Substitutions at the interface between a nanobody and ClpS

ClpS is a bacterial adapter protein that delivers substrates to the ATP-dependent Clp protease. The site examined here was a largely helical surface of nonpolar side chains interspersed with acidic ones, and the binder was a nanobody of 124 residues. All structures and changes in binding were computed rather than measured.

Target sequence: MVAKGSDFETEIKEEIIVAEPRRFKVILLNDDYSTMDFVVEVLMVIFNKNFDEALGVMLKVHNEGRGVCGIYPYDVAETKVSQVKKKAEESGFPLRAILEEC

Starting nanobody sequence: EVQLLESGGGEVQPGGSLRLSCAASGFTISTSIMSWYRQAPGKQREWVSTIFSSGTIFYAESVKGRFTISRDNAKNTLYLQMSSLRAEDTAVYYCAKLGRLKRLTSSIEDYLYWGQGTLVTVKP

Folding the sequences together gives this model.
């Protein structure tokens, strides 16, 4: 680690003071089995998107392989990923989300 | 051939009510994602409400608590019950069906089938 071990407390303190809570993108990944209707529903139910927003994200997932669903603090982002997994399992789809730090 | 025909628009006083209908043909509304949109003069079309085939319903924040989307699957008809109407609700209201997403296009409107609209005027 840092050759300046004596600065550890100052570095941690400055990082905490300067940085807002770490933010994470929640990203849906395309797959060959999840229906577009299901993806739109996930975006509206779990990510509170309105219909136009949900269609836009679903289009990105379809065309680009992935789409950003929202940006949240870590705990919320992790909860959103778990909610996607649970809803997909309940509906018989392999849809998944991942986290990506901003 | 997907066809959507809106009706039930008209003039109403503030605080009044109207029920819009959208007769669908060429597809089954019970297995489709159906939406209402509106377009006020000089504004872009805005989303109002959506009903999923599962029966799950969503509303735009501006109409929540005042508007109710519903459907009659036997008549293949979508409804929008509007209550507590305000001047800002004046618009042409459109019924929309989510279509296929097999085309490579950037416009979301290309993925929706639209009716011709019905005019709702809330007097000032």
């Amino acid at each position: 680690m840092v050759a300046k071990g004596s600065d550890f407390e100052t570095e941690i303190k400055e990082e905490i003071i300067v940085a807002e809570p770490r933010r994470f993108k929640v990203i849906l990944l395309n797959d060959d089995y999840s229906t577009m209707d299901f993806v739109v529903e996930v975006l509206m139910v779990i990510f509170n998107k309105n219909f136009d927003e949900a269609l836009g994200v679903m289009l990105k997932v379809h065309n680009e392989g992935r789409g950003v669903c929202g940006i949240y603090p870590y705990d919320v982002a992790e909860t959103k990923v778990s909610q996607v997994k649970k809803k997909a399992e309940e509906s018989g789809f392999p849809l998944r989300a991942i986290l990506e730090e901003c | 051939e997907v066809q959507l025909l809106e009706s039930g628009g008209g003039e109403v006083q503030p605080g009044g009510s109207l029920r819009l209908s959208c007769a669908a043909s060429g597809f089954t509304i019970s297995t489709s994602i159906m939406s209402w949109y509106r377009q006020a003069p000089g504004k872009q079309r805005e989303w109002v409400s959506t009903i999923f085939s599962s029966g799950t319903i969503f509303y735009a924040e501006s109409v929540k608590g005042r508007f109710t989307i519903s459907r009659d699957n036997a008549k293949n008809t979508l409804y929008l019950q509007m209550s507590s109407l305000r001047a800002e609700d004046t618009a042409v209201y459109y019924c929309a069906k989510l279509g296929r997403l097999k085309r490579l296009t950037s416009s979301i409107e290309d993925y929706l089938y639209w009716g011709q609209g019905t005019l709702v005027t809330v007097k000032p």

Residues were numbered sequentially along each chain, without an antibody numbering scheme. In the starting model, the three binding loops (CDR1 to CDR3) and framework residues Tyr37 and Trp47 met the target. Each variant was made from, and compared with, the best design so far, termed the incumbent.

The first substitution, T50R, replaced a CDR2 threonine that rested against target Phe51. Predicted binding strength was far lower than for the incumbent. Arg50 still touched Phe51, but the nanobody shifted: its Ser35 and Tyr37 left that ring, and Tyr37 lost its hydrogen bond to target Asp52. New hydrogen bonds to target Glu41 did not compensate. The long, charged side chain probably fitted poorly beside the ring.

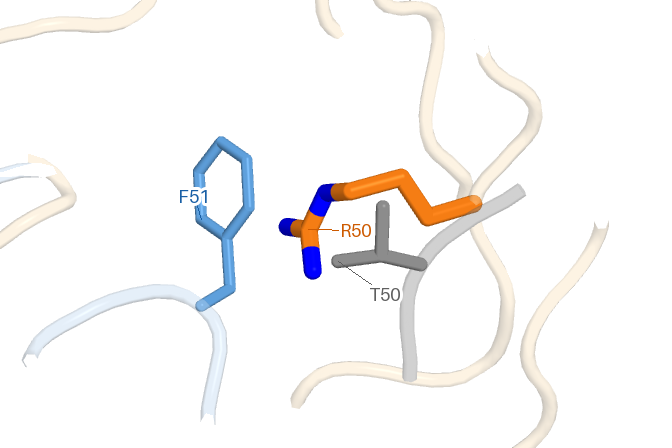
T50R beside target Phe51, with the old side chain in gray, the new one in orange and the target residue in blue. Throughout, dashed lines are the polar contacts of just the one model drawn; the text counts only contacts that most of the models share.

The next variant combined T50W with F52D, altering both that threonine and CDR2 Phe52, which lay against target Val40, Glu41 and Met44. Once both were introduced, the nanobody was predicted to become a far weaker binder. It could not be placed reliably on the target. Crowding at position 50 and repulsion between Asp52 of the binder and Glu41 were plausible causes, but could not be separated.

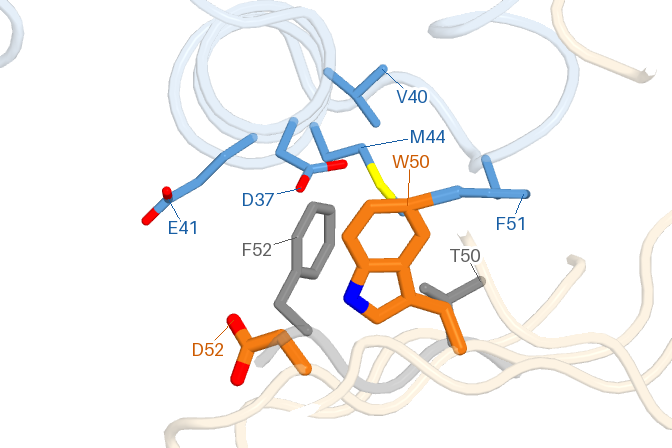
T50W and F52D with target Asp37, Val40, Glu41, Met44 and Phe51.

S35R changed a CDR1 serine that also bordered target Phe51. What it did to modelled binding was to reduce it greatly. No dependable bound arrangement emerged, although the result suggested that this position, too, lacked room for arginine.

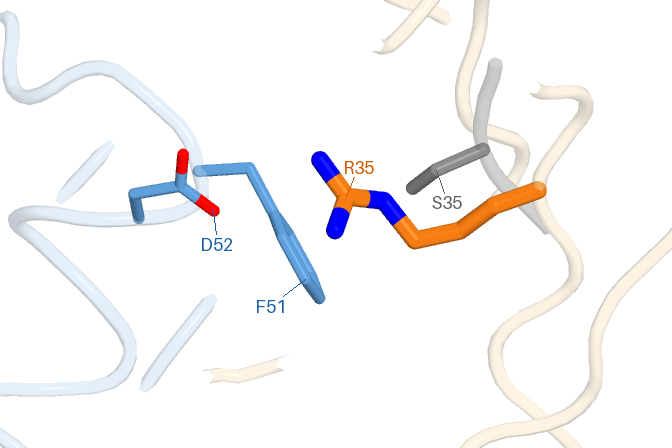
S35R with target Phe51 and Asp52.

F52W enlarged the CDR2 ring lying on target Val40, Glu41 and Met44. Its computed effect on binding was negative. Trp52 kept those partners and reached target Asp37, but the nanobody moved, and CDR3 gained new contacts while its Ile108 lost target Leu55. The larger ring may have imposed a less favorable overall fit.

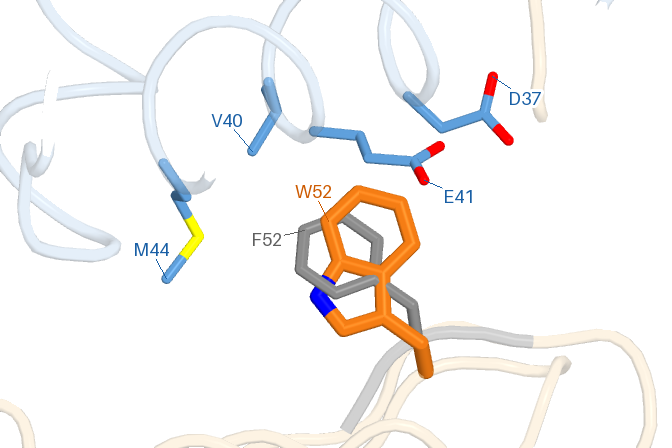
F52W with target Asp37, Val40, Glu41 and Met44.

F58I replaced another CDR2 phenylalanine, which covered target Met44 and Val45. In the computational screen, it was predicted to weaken binding severely. Ile58 retained only Met44, although binder Thr56 gained a hydrogen bond to target Glu41. The shorter, branched side chain apparently could not span the nonpolar patch.

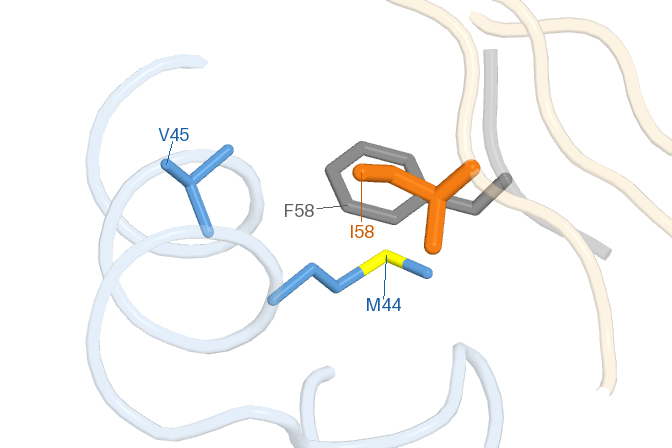
F58I with target Met44 and Val45.

F52K put a lysine in place of the ring contacting target Val40, Glu41 and Met44. Versus the incumbent, this variant was expected to be much the weaker binder. Its placement was uncertain, but any attraction to Glu41 presumably failed to make up for the lost aromatic packing.

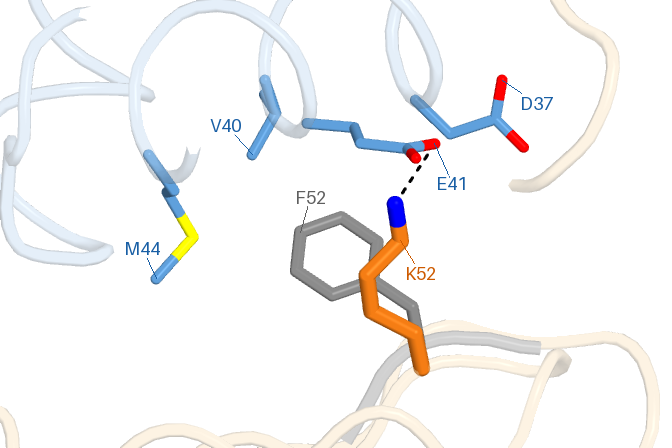
F52K with target Asp37, Val40, Glu41 and Met44.

S35T and S106G were introduced together. Binder Ser35 adjoined target Phe51, whereas Ser106 in CDR3 only grazed target Leu59. Predicted binding strength was higher than for the incumbent, and both substitutions were carried forward. Thr35 stayed against Phe51, and Gly106 lightly brushed target Asn63. An added methyl group or a more flexible loop might have helped, but neither substitution could be credited alone.

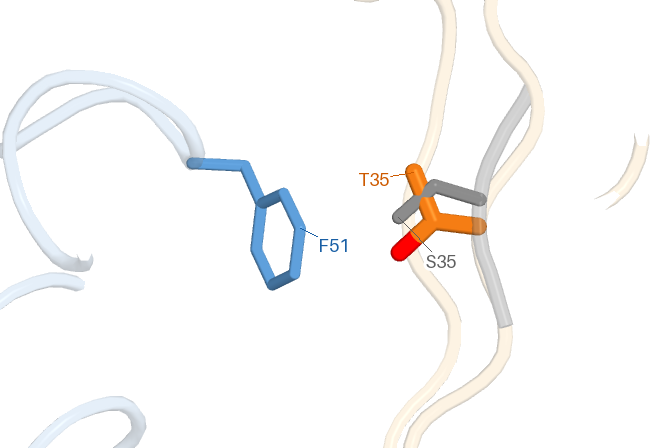
S35T with target Phe51.

On this background, F52H placed a smaller, more polar ring at the position facing target Val40, Glu41 and Met44. With histidine introduced, the modelled nanobody became a weaker binder. His52 touched only Glu41, suggesting that the nonpolar contacts with Val40 and Met44 were an important part of what phenylalanine supplied.

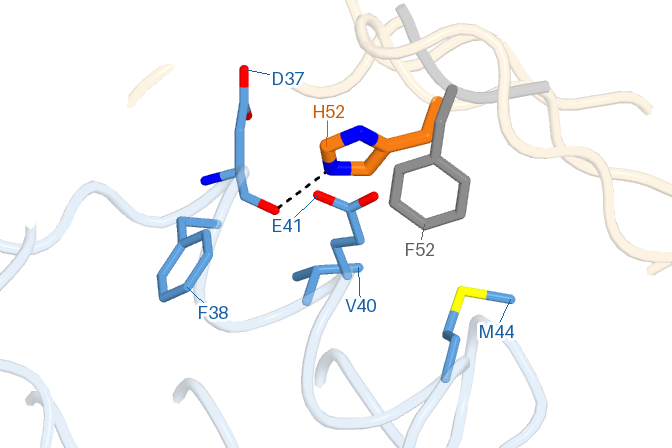
F52H with target Asp37, Phe38, Val40, Glu41 and Met44.

Y111W altered a CDR3 tyrosine that lay against target Met36 and Leu59. It did essentially nothing to predicted binding, and the incumbent was retained. Trp111 kept both contacts and added target Met58, so reaching more of this surface was seemingly not sufficient in itself.

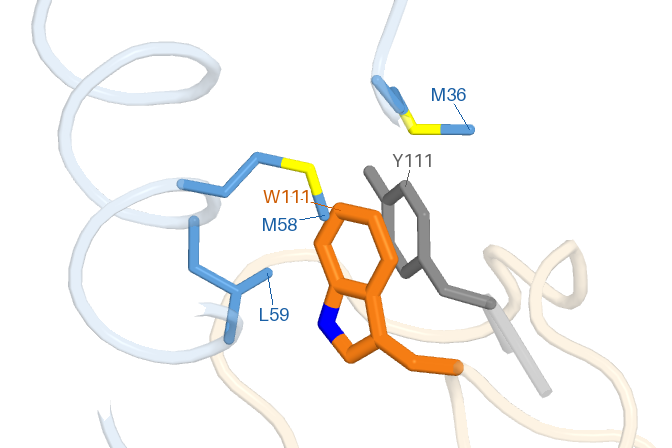
Y111W with target Met36, Met58 and Leu59.

Y111L exchanged the same tyrosine, beside target Met36 and Leu59, for an aliphatic residue. The computed effect on binding was positive, and this variant became the incumbent. Leu111 gave up Met36 and settled against target Leu55, Met58 and Leu59, while binder Ile108 gained contact with target Asp52. Leucine probably fitted among these nonpolar helical side chains better than either aromatic ring.

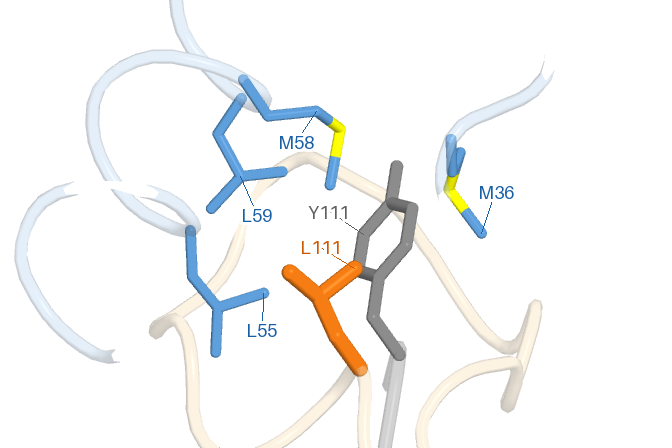
Y111L with target Met36, Leu55, Met58 and Leu59.

L101F was paired with the reversion G106S, both in CDR3. Leu101 had rested on target Met36, and Gly106 had scarcely reached target Leu59. The pair was predicted to leave binding about unchanged and was not kept. Phe101 added target His62, Ser106 made no lasting contact, and binder Thr105 met Leu59. Either both substitutions mattered little or their effects cancelled.

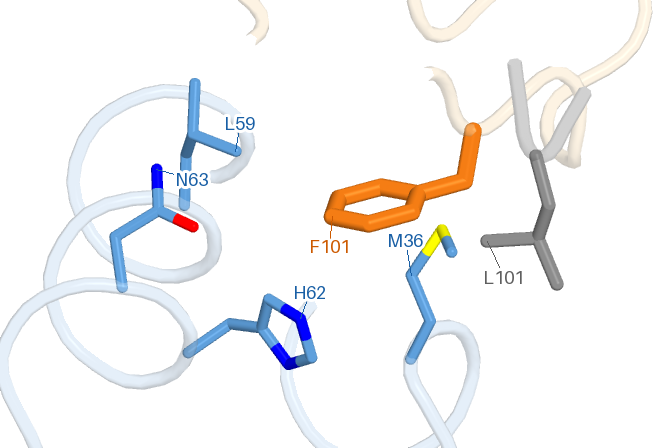
L101F with target Met36, Leu59, His62 and Asn63.

I33T replaced a CDR1 isoleucine that touched target Asp37, Val40 and Phe51. Versus the incumbent, this variant was predicted to be the stronger binder, and it was carried forward. Thr33 lost Val40 but kept Phe51, and it hydrogen-bonded to Asp37 through both backbone and side chain. Binder Thr56 also gained a hydrogen bond to target Glu41. A hydroxyl group was probably a better neighbor for the Asp37 carboxylate than a hydrocarbon had been.

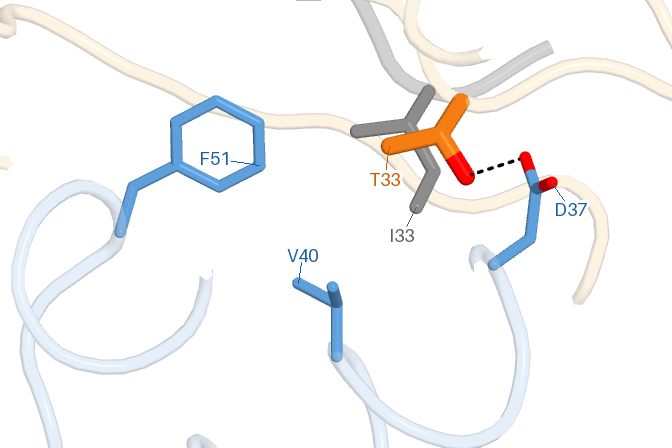
I33T with target Asp37, Val40 and Phe51.

S54D changed a CDR2 serine that hydrogen-bonded to target Glu41. Modelled binding strength seemed level with the incumbent, which remained in place. Asp54 brought a negative charge close to Glu41, and the contacts did not explain why this carried no evident penalty.

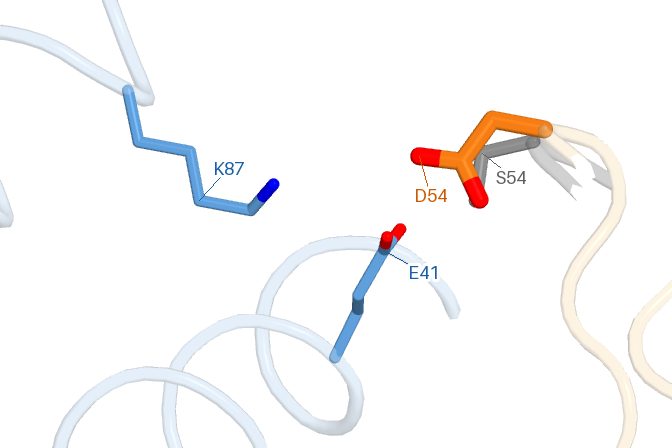
S54D with target Glu41 and Lys87.

T35S removed a methyl group from the CDR1 threonine beside target Phe51. Once serine was restored, the nanobody was predicted to bind neither more tightly nor more weakly, and Thr35 was retained. Ser35 made the same contact. Either small residue thus appeared adequate in this background, leaving the earlier gain from S35T with S106G unassigned.

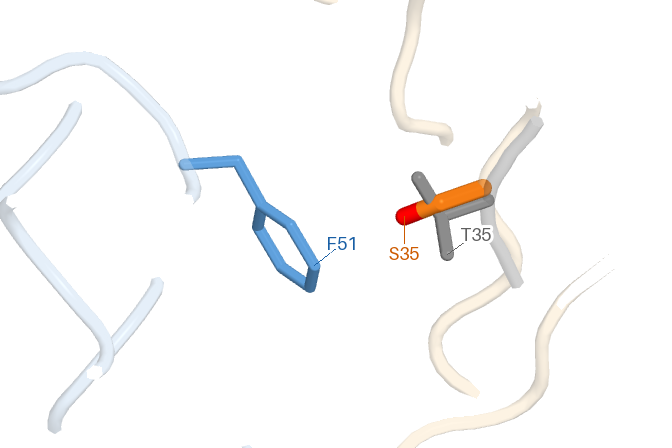
T35S with target Phe51.

L101H replaced the CDR3 leucine that by then touched target Met36 and His62. It made essentially no difference to computed binding and was not adopted. His101 kept only Met36, which binder Leu104 now also contacted, perhaps offsetting the loss.

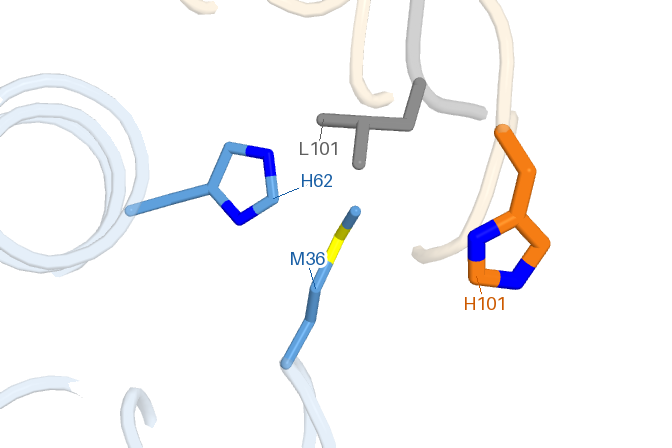
L101H with target Met36 and His62.

G99R and T105M were combined in CDR3, where Gly99 had skimmed target Met36 and Thr105 had lain against target Leu59. Their predicted effect on binding was neutral, and the incumbent stood. Arg99 remained at the margin of Met36, and Met105 found no stable partner. Binder Leu104 took up the Leu59 contact, while binder Leu98 lost target Val40 and Leu55. The loop seemed able to redistribute these contacts at little cost.

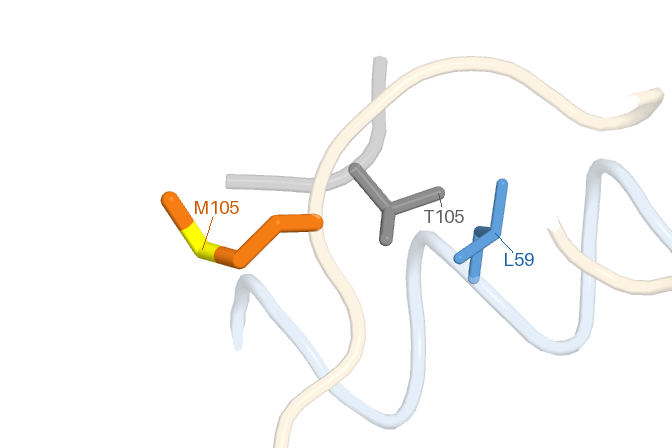
T105M with target Leu59.

The best design overall therefore carried I33T, S35T, S106G and Y111L. It was predicted to bind far more strongly than the starting nanobody, and its interface was modelled with confidence.

Final nanobody sequence: EVQLLESGGGEVQPGGSLRLSCAASGFTISTSTMTWYRQAPGKQREWVSTIFSSGTIFYAESVKGRFTISRDNAKNTLYLQMSSLRAEDTAVYYCAKLGRLKRLTGSIEDLLYWGQGTLVTVKP

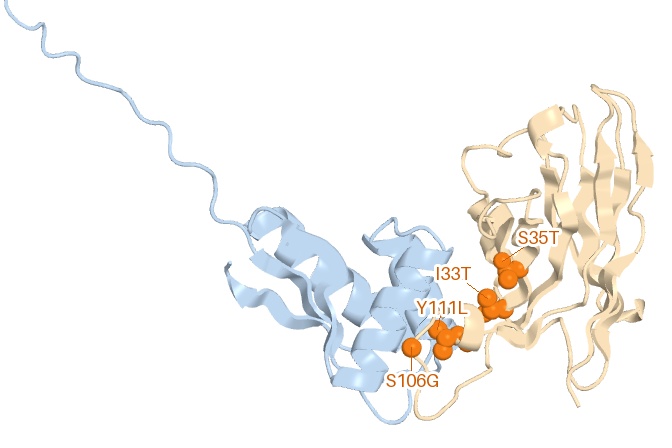
The final complex, with ClpS in pale blue, the nanobody in pale orange and the side chains that differ from the start as orange spheres.

Taken together, the predictions favored a close enclosure of target Phe51, formed by binder Thr33, Thr35, Tyr37, Trp47, Thr50 and Leu112, although positions 37, 47 and 112 were never varied. Small residues suited this enclosure, with serine or threonine at 35 and threonine at 50. Over target Val40, Met44 and Val45, phenylalanine was preferred at binder positions 52 and 58 to every replacement tried. Binder position 33 was better served by a small hydrogen-bonding side chain facing target Asp37, and position 111 by leucine against target Leu55 and Met58.

Binder positions 54, 99, 101 and 105 tolerated the substitutions tested, and additional contacts alone were a poor guide to predicted binding. The changes to avoid, according to these predictions, were arginine at binder positions 35 or 50, a charged, more polar or larger residue at 52, and a shorter aliphatic side chain in place of the ring at 58.